# Substitutions in a nanobody against YyaQ

The target was the bacterial protein YyaQ: MNVAANKIGLPSGDEINIVNLKAKPEEIGSLRRIKGIYSAYHMDKEHWISVHLGEIEEALLWELVDESFYLTVKK

The starting nanobody, numbered sequentially along its chain, was: QVQLQESGGGLVQAGGSLRLSCAASGTDMSGGWFGWYRQAPGKEREFVATINDGGSTSYADSVKGRFTISRDNAKNTVYLQMNSLKPEDTAVYYCAVVAPVSPGSNIYDVYWGQGTQVTVSS

Predicted structure:
């Protein structure tokens, strides 16, 4: 079952590619203001974001991936 | 289960070359985005290079002109060709992949390799 854009609050039923990434709870509000970053789909919205791979700027994606890894394995 | 295996690291003299490989198993990586990171002792992990699903590449300034990322989708493998190596390139190199959780899924996850050591001596 594929994820439609309207499942993350966009005005389209088109299928989109997302990656769910862990983020600091205090940063999520600011992150969601960036195009391509939305409330988490089927994940804890206080600790996760959904990133639209078709919209996100590539350099930012990799920064978010690195942060998510750090938060997931943080000592 | 998805697994990444880096290989191709080793000891090389300054000015030399190495080619790193990152082979993926457990899913089809053809739609995936690949990255290489590295971490030297006592330092934070550092972005090196990425290649997206359309073949577009990006590099850290410190490696531009010396390193080339490429992919072979038929082998589920990404490569990092490292030329003109310097002692400051010494690090553990990690492969990262953003890829579908299962074939045909539009939900992606991030997978990391275990790392391969590159040591550049003067």
């Amino acid at each position: 079952m594929n994820v439609a854009a309207n499942k993350i609050g966009l005005p389209s039923g088109d299928e989109i590619n997302i990656v769910n990434l862990k983020a600091k709870p205090e940063e999520i509000g600011s992150l969601r203001r960036i195009k391509g970053i939305y409330s988490a789909y089927h994940m804890d919205k206080e600790h996760w974001i959904s990133v639209h791979l078709g919209e996100i700027e590539e350099a930012l994606l990799w920064e978010l991936v690195d942060e998510s890894f750090y938060l997931t394995v943080k000592k | 289960q998805v697994q990444l295996q880096e290989s191709g690291g080793g000891l090389v003299q300054a000015g030399g070359s190495l080619r790193l490989s990152c082979a993926a198993s457990g899913t089809d990586m053809s739609g995936g985005w690949f990255g290489w990171y590295r971490q030297a002792p006592g330092k934070e992990r550092e972005f090196v290079a990425t290649i997206n699903d359309g073949g577009s590449t990006s590099y850290a300034d410190s490696v531009k002109g010396r390193f080339t990322i490429s992919r072979d989708n038929a082998k589920n493998t990404v490569y990092l060709q490292m030329n003109s190596l310097k002692p400051e390139d010494t690090a553990v190199y990690y492969c990262a992949v953003v890829a579908p959780v299962s074939p045909g899924s539009n939900i992606y996850d991030v997978y990391w390799g275990q790392g391969t050591q590159v040591t550049v001596s003067s």

All structures and binding effects here were computed rather than measured, and may be mistaken.

## Round 1: Asn106Asp and Ile107Val

Together, Asn106Asp and Ile107Val in CDR3 were predicted to weaken binding. Asn106 had hydrogen-bonded to the backbone of the target's Val3 and Ile16. Aspartate, which cannot donate such bonds, lost both and brought a negative charge near the target's Glu15, while the shorter Val107 lost touch with Val3. Either change could have been responsible, and neither was kept.

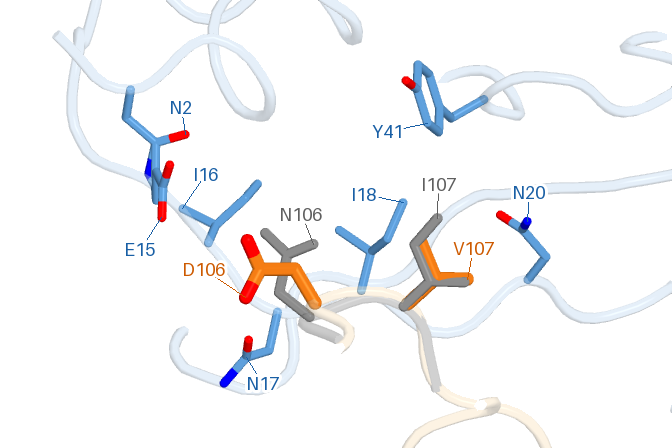
Asn106Asp and Ile107Val near target residues Glu15, Ile16 and Ile18, with old side chains gray, new ones orange and the target blue. Throughout, dashed lines are the polar contacts of just the one model drawn; the text counts only contacts that most of the models share.

## Round 2: Trp33Arg

Trp33Arg in CDR1 was predicted to strengthen binding. Tryptophan had simply rested against the target's Glu58 and Leu61. Arginine formed a salt bridge with Glu58, lay against the target's Leu53 and hydrogen-bonded to its backbone. A long chain with a charged tip probably suited this mix of acidic and hydrophobic neighbors. The variant became the best design so far.

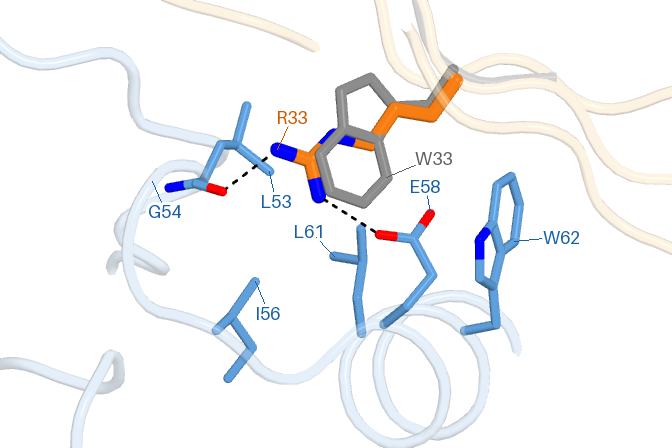
Trp33Arg with target residues Leu53, Glu58 and Leu61.

## Round 3: Arg33His and Thr50Tyr

Combining Arg33His with Thr50Tyr in CDR2 was predicted to be tolerated, with no clear gain. Histidine replaced the salt bridge to the target's Glu58 with a hydrogen bond and gave up Leu53. Tyr50 spread across the target's Glu58, Ala59 and Trp62, where threonine had reached only Trp62. Gains and losses may have cancelled, and Arg33 and Thr50 stayed.

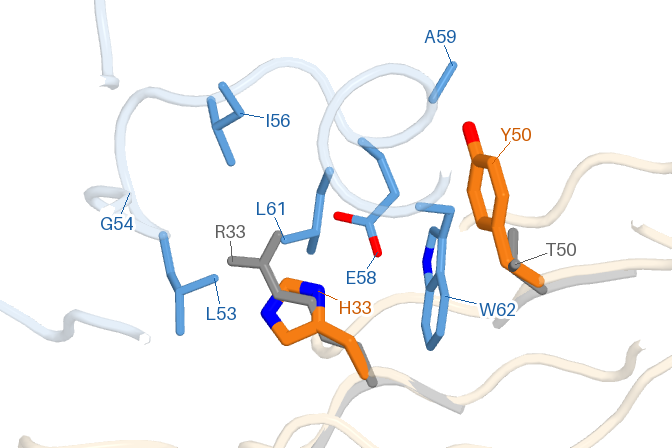
Arg33His and Thr50Tyr among target residues Leu53, Glu58, Ala59 and Trp62.

## Round 4: Tyr108Ile

Tyr108Ile in CDR3 was predicted to be severely damaging. The tyrosine had lain against the target's Asn17, Val19 and Leu53, pairing its backbone with that of Ile18. The variant could not be placed reliably on the target, so its contacts were unknown. A short, branched side chain may have been a poor stand-in for the flat ring, and Tyr108 remained.

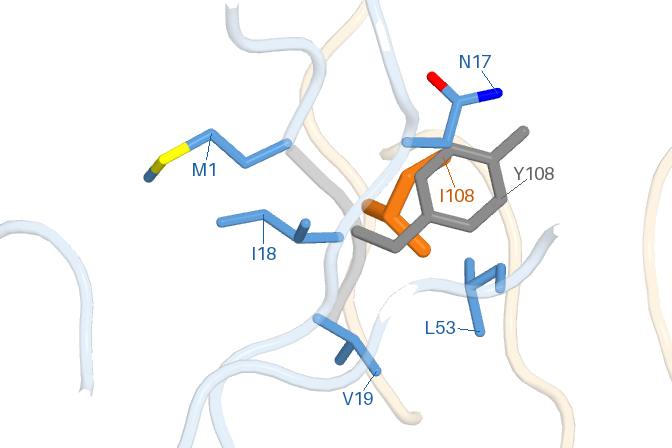
Tyr108Ile beside target residues Asn17, Ile18, Val19 and Leu53.

## Round 5: Arg33Leu and Asn106Glu

With Arg33Leu and Asn106Glu, the nanobody was predicted to bind much worse. No dependable model of the complex emerged. Leucine could not reproduce arginine's salt bridge to the target's Glu58, and glutamate would add negative charge in the region of the target's Glu15. Both were plausible penalties, and the pair was dropped.

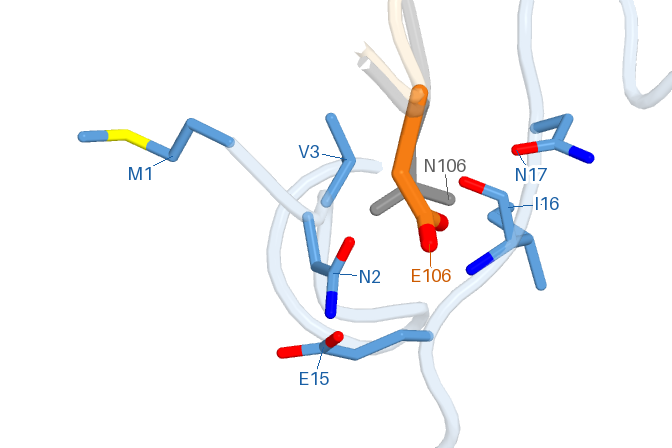
Asn106Glu near target residues Met1, Asn2, Glu15 and Asn17.

## Round 6: Arg33Ile and Tyr108Leu

Arg33Ile with Tyr108Leu was predicted to weaken binding greatly. The binding arrangement was again uncertain. The pair removed both the charge facing the target's Glu58 and the ring covering its Val19 and Leu53, so the loss could not be assigned to one site. The round 2 design remained the best so far.

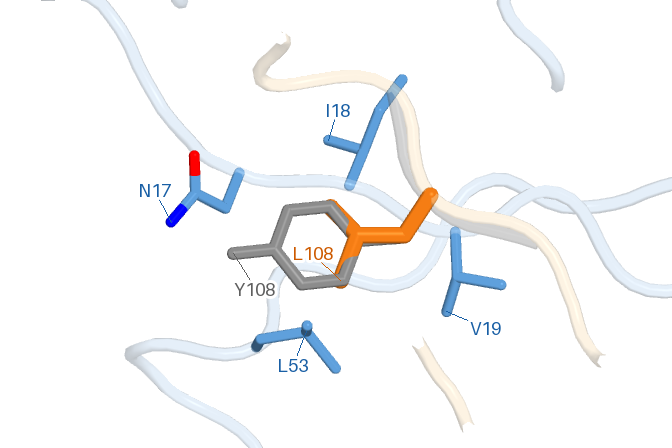
Tyr108Leu with target residues Asn17, Val19 and Leu53.

## Round 7: Thr50Ser and Asn106Ser

Thr50Ser and Asn106Ser were jointly predicted to be advantageous. Ser50 still touched the target's Trp62, which the binder's framework Phe47 now also reached. Ser106 kept asparagine's main-chain pairing with the target's Met1 and Ile18, and made further hydrogen bonds to the backbone of Met1, Val3 and Ile16. A small hydroxyl may have fitted well among these backbone groups, although its contribution was not isolated. Both serines were carried forward.

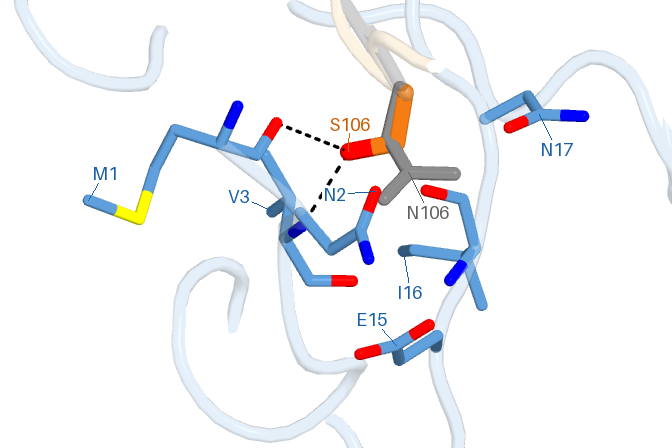
Asn106Ser among target residues Met1, Val3, Ile16 and Asn17.

## Round 8: Gly35Ser and Tyr108Leu

Gly35Ser in CDR1, paired with Tyr108Leu, was predicted to be highly damaging. Ser35 pressed against the target's Trp62, which glycine had only grazed. Leu108 still reached the target's Asn17, Val19 and Leu53 and paired with Ile18, but lacked tyrosine's hydrogen bond to Asn17. These modest differences did not explain so large a loss. Both substitutions were discarded.

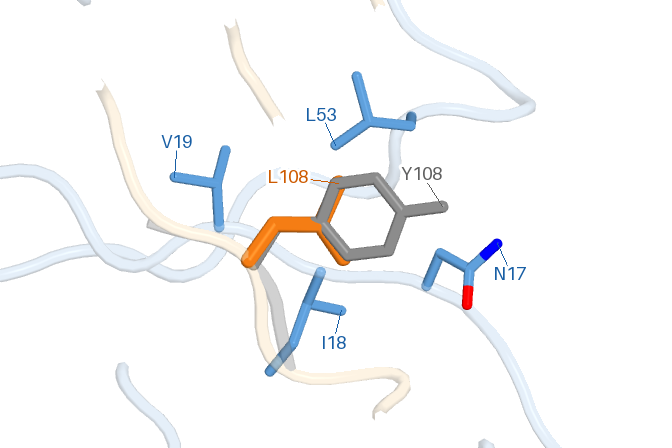
Tyr108Leu against target residues Asn17, Ile18, Val19 and Leu53.

## Round 9: Asp109Thr

Asp109Thr in CDR3 was predicted to leave binding about the same. Both side chains only brushed the target's Val19, suggesting that the charge here mattered little to the interface. Asp109 was retained.

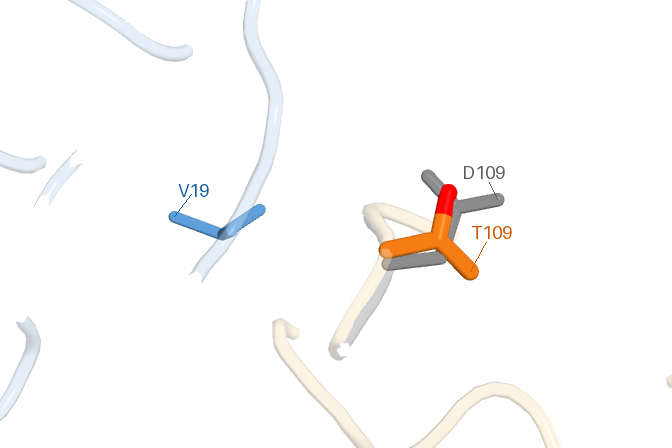
Asp109Thr near the target's Val19.

## Round 10: Arg33Leu and Tyr108Gln

The variant carrying Arg33Leu and Tyr108Gln was predicted to bind far worse. Leu33 touched the target's Trp62 but lost the bonds to Glu58 and Leu53. Gln108 preserved the backbone pairing with the target's Ile18, yet left Asn17 and put a polar amide against hydrophobic Val19 and Leu53. A new hydrogen bond from the binder's Asn52 to Glu58 apparently could not compensate, and neither change was adopted.

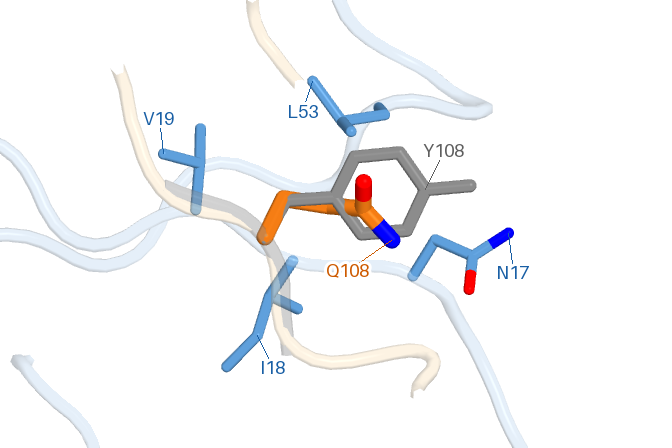
Tyr108Gln beside target residues Asn17, Ile18, Val19 and Leu53.

## Round 11: Phe34Gly and Ile107Leu

Phe34Gly in CDR1 and Ile107Leu in CDR3 together were predicted to strengthen binding. Leu107 settled against the target's Met1 and Ile18, whereas isoleucine had contacted Val3 and Tyr41. Position 34 made only glancing contact with the target's Trp62 before and after, but the binder's Arg33 now reached Trp62 and its Asn52 leaned on Glu58. Glycine may have let CDR1 adjust, or leucine may have fitted better. With both included, this became the best design so far.

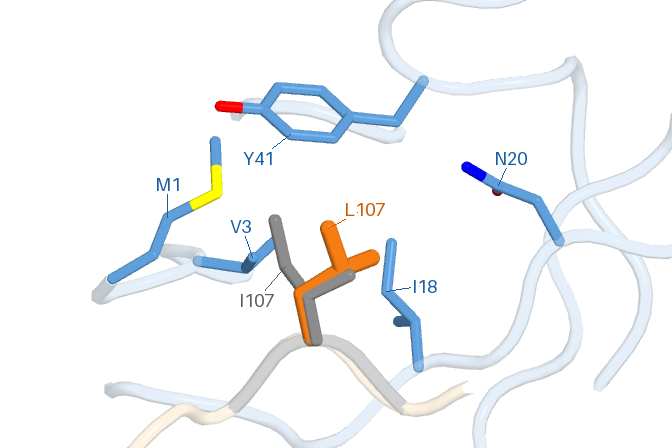
Ile107Leu among target residues Met1, Val3, Ile18 and Tyr41.

## Round 12: Arg33Trp and Ser106Asn

Restoring two starting residues through Arg33Trp and Ser106Asn was predicted to weaken binding sharply. Trp33 covered the target's Glu58, Leu61 and Trp62, but without the salt bridge or the bond to Leu53. Asn106 kept the main-chain pairing while losing serine's hydrogen bond to the target's Glu15 and its additional bond to Met1. The result agreed with rounds 2 and 7, and Arg33 and Ser106 stayed.

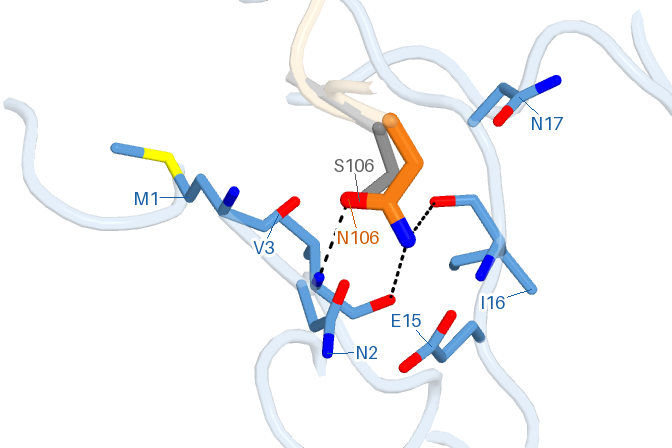
Ser106Asn with target residues Met1, Val3, Glu15 and Ile16.

## Round 13: Tyr108Phe

Tyr108Phe was predicted to be tolerated, leaving binding essentially unchanged. Phenylalanine lost the hydrogen bond to the target's Asn17 but still lay across Asn17, Val19 and Leu53, with the Ile18 pairing intact. Set beside Tyr108Ile, this suggested that the ring mattered and the hydroxyl was dispensable. With nothing gained, tyrosine was kept.

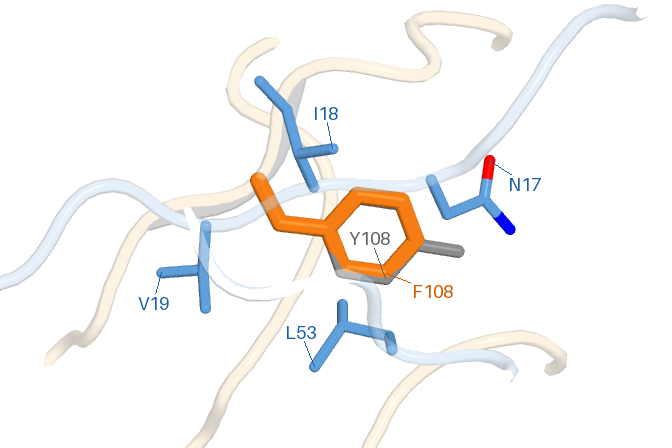
Tyr108Phe against target residues Asn17, Val19 and Leu53.

## Round 14: Ser106Lys

With Ser106Lys, the nanobody was predicted to bind worse. Lysine preserved the main-chain pairing with the target's Met1 and Ile18, but lost serine's other hydrogen bonds and formed no salt bridge with Glu15. The site seemed to reward a short hydrogen-bond donor more than a complementary charge, so Ser106 remained.

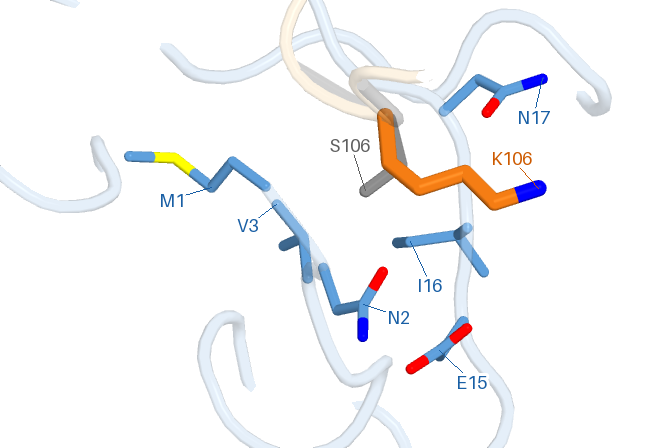
Ser106Lys near target residues Met1, Asn2, Glu15 and Asn17.

## Round 15: Ser58Phe

Ser58Phe in CDR2 was predicted to be neutral for binding. Serine had made no lasting contact with the target. Phenylalanine reached the target's Glu58, but the binder's Asn52 no longer rested there. A ring against an acidic side chain probably offered little, and the substitution was not kept.

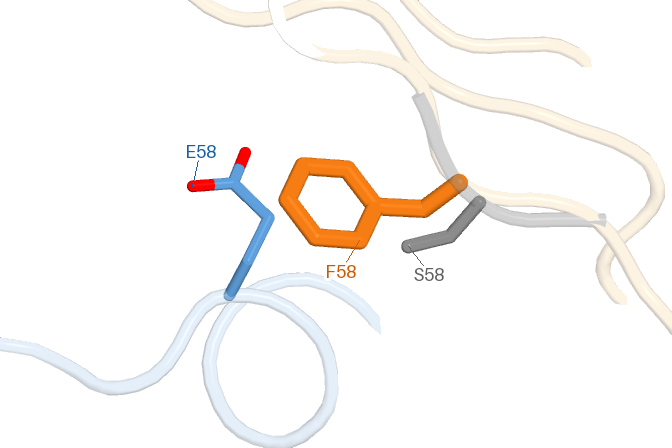
Ser58Phe in the binder beside the target's Glu58.

## Round 16: Val98Tyr

Val98Tyr in CDR3 was predicted to be very damaging. Valine had nestled among the target's Val19, Leu53 and Trp62, and tyrosine extended to Leu61 and Val65 as well. However, the binder's Arg33 lost contact with Trp62, its Asn52 no longer lay against Glu58, and its Tyr108 lost the bond to Asn17. The larger ring likely crowded the site and displaced its neighbors. Val98 was retained.

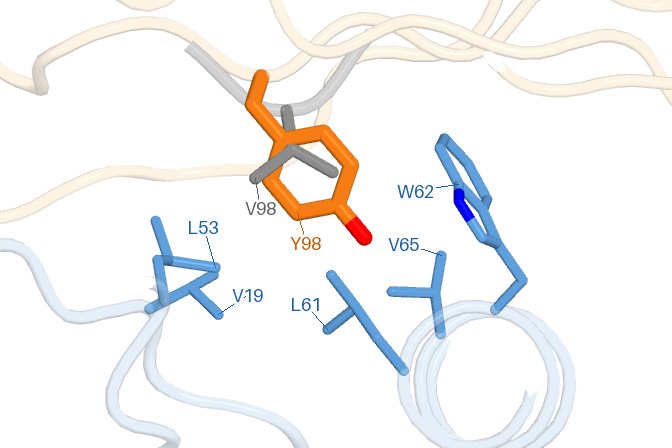
Val98Tyr among target residues Val19, Leu53, Leu61, Trp62 and Val65.

## Round 17: Gly34Asn and Tyr108Arg

Gly34Asn with Tyr108Arg was predicted to weaken binding drastically. The complex could not be modelled with confidence. Arginine would put a charge where the ring had covered the target's Val19 and Leu53, and asparagine might have restricted CDR1, but the effects were inseparable. Neither was adopted.

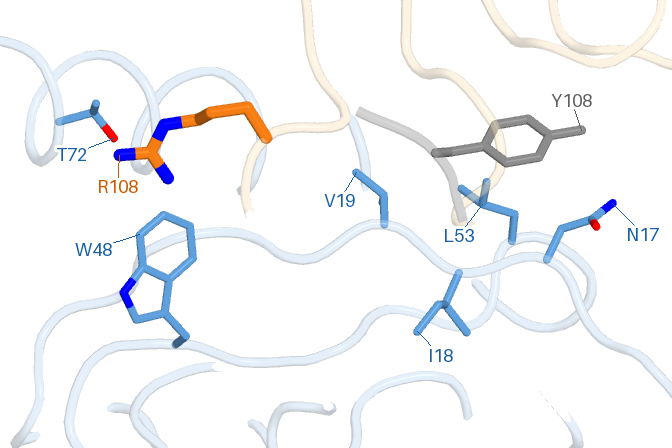
Tyr108Arg, with the variant laid onto the earlier design's pose, near target residues Asn17, Val19 and Leu53.

## The best design and what the predictions favored

The best design overall came from round 11 and was predicted to bind far better than the start, with a confidently modelled interface. It carried Trp33Arg, Phe34Gly, Thr50Ser, Asn106Ser and Ile107Leu: QVQLQESGGGLVQAGGSLRLSCAASGTDMSGGRGGWYRQAPGKEREFVASINDGGSTSYADSVKGRFTISRDNAKNTVYLQMNSLKPEDTAVYYCAVVAPVSPGSSLYDVYWGQGTQVTVSS

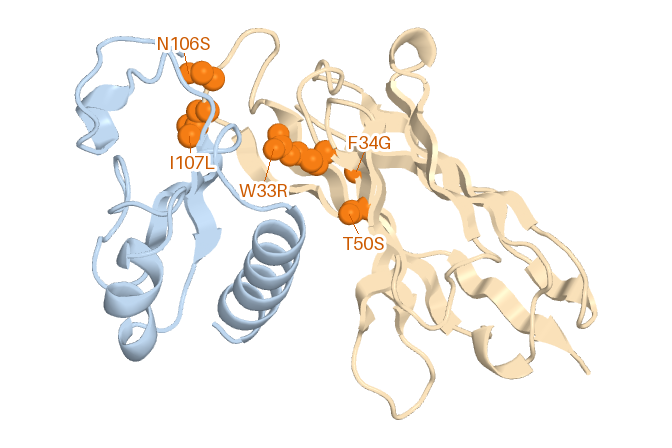
The whole final complex, with the target pale blue, the binder pale orange and side chains that differ from the start as orange spheres.

The predictions favored a CDR3 that paired its backbone with the target's Met1 and Ile18. Along this stretch, they preferred a small hydrogen-bond donor such as serine at binder position 106 and an aromatic ring at 108, over the target's Val19 and Leu53. Compact valine suited position 98, and leucine at 107 met the target's Met1 and Ile18.

Against the helical face, they favored arginine at binder position 33, linking the target's Glu58 and Leu53, although histidine held level alongside Tyr50. The binder's Tyr37, Phe47 and Ser50 gathered around the target's Trp62, while Arg45, Val110 and Trp112 covered its Val65 and Phe69. Of these supporting positions only 50 was varied, and Ser50, Gly34 and Leu107 were each introduced only as part of a pair.

The clearest things to avoid were bulk at 98, lysine at 106 and loss of the ring at 108. Acidic residues at 106 and aliphatic ones at 33 also fared poorly, though always alongside another substitution. Touching more of the target did not by itself improve predicted binding.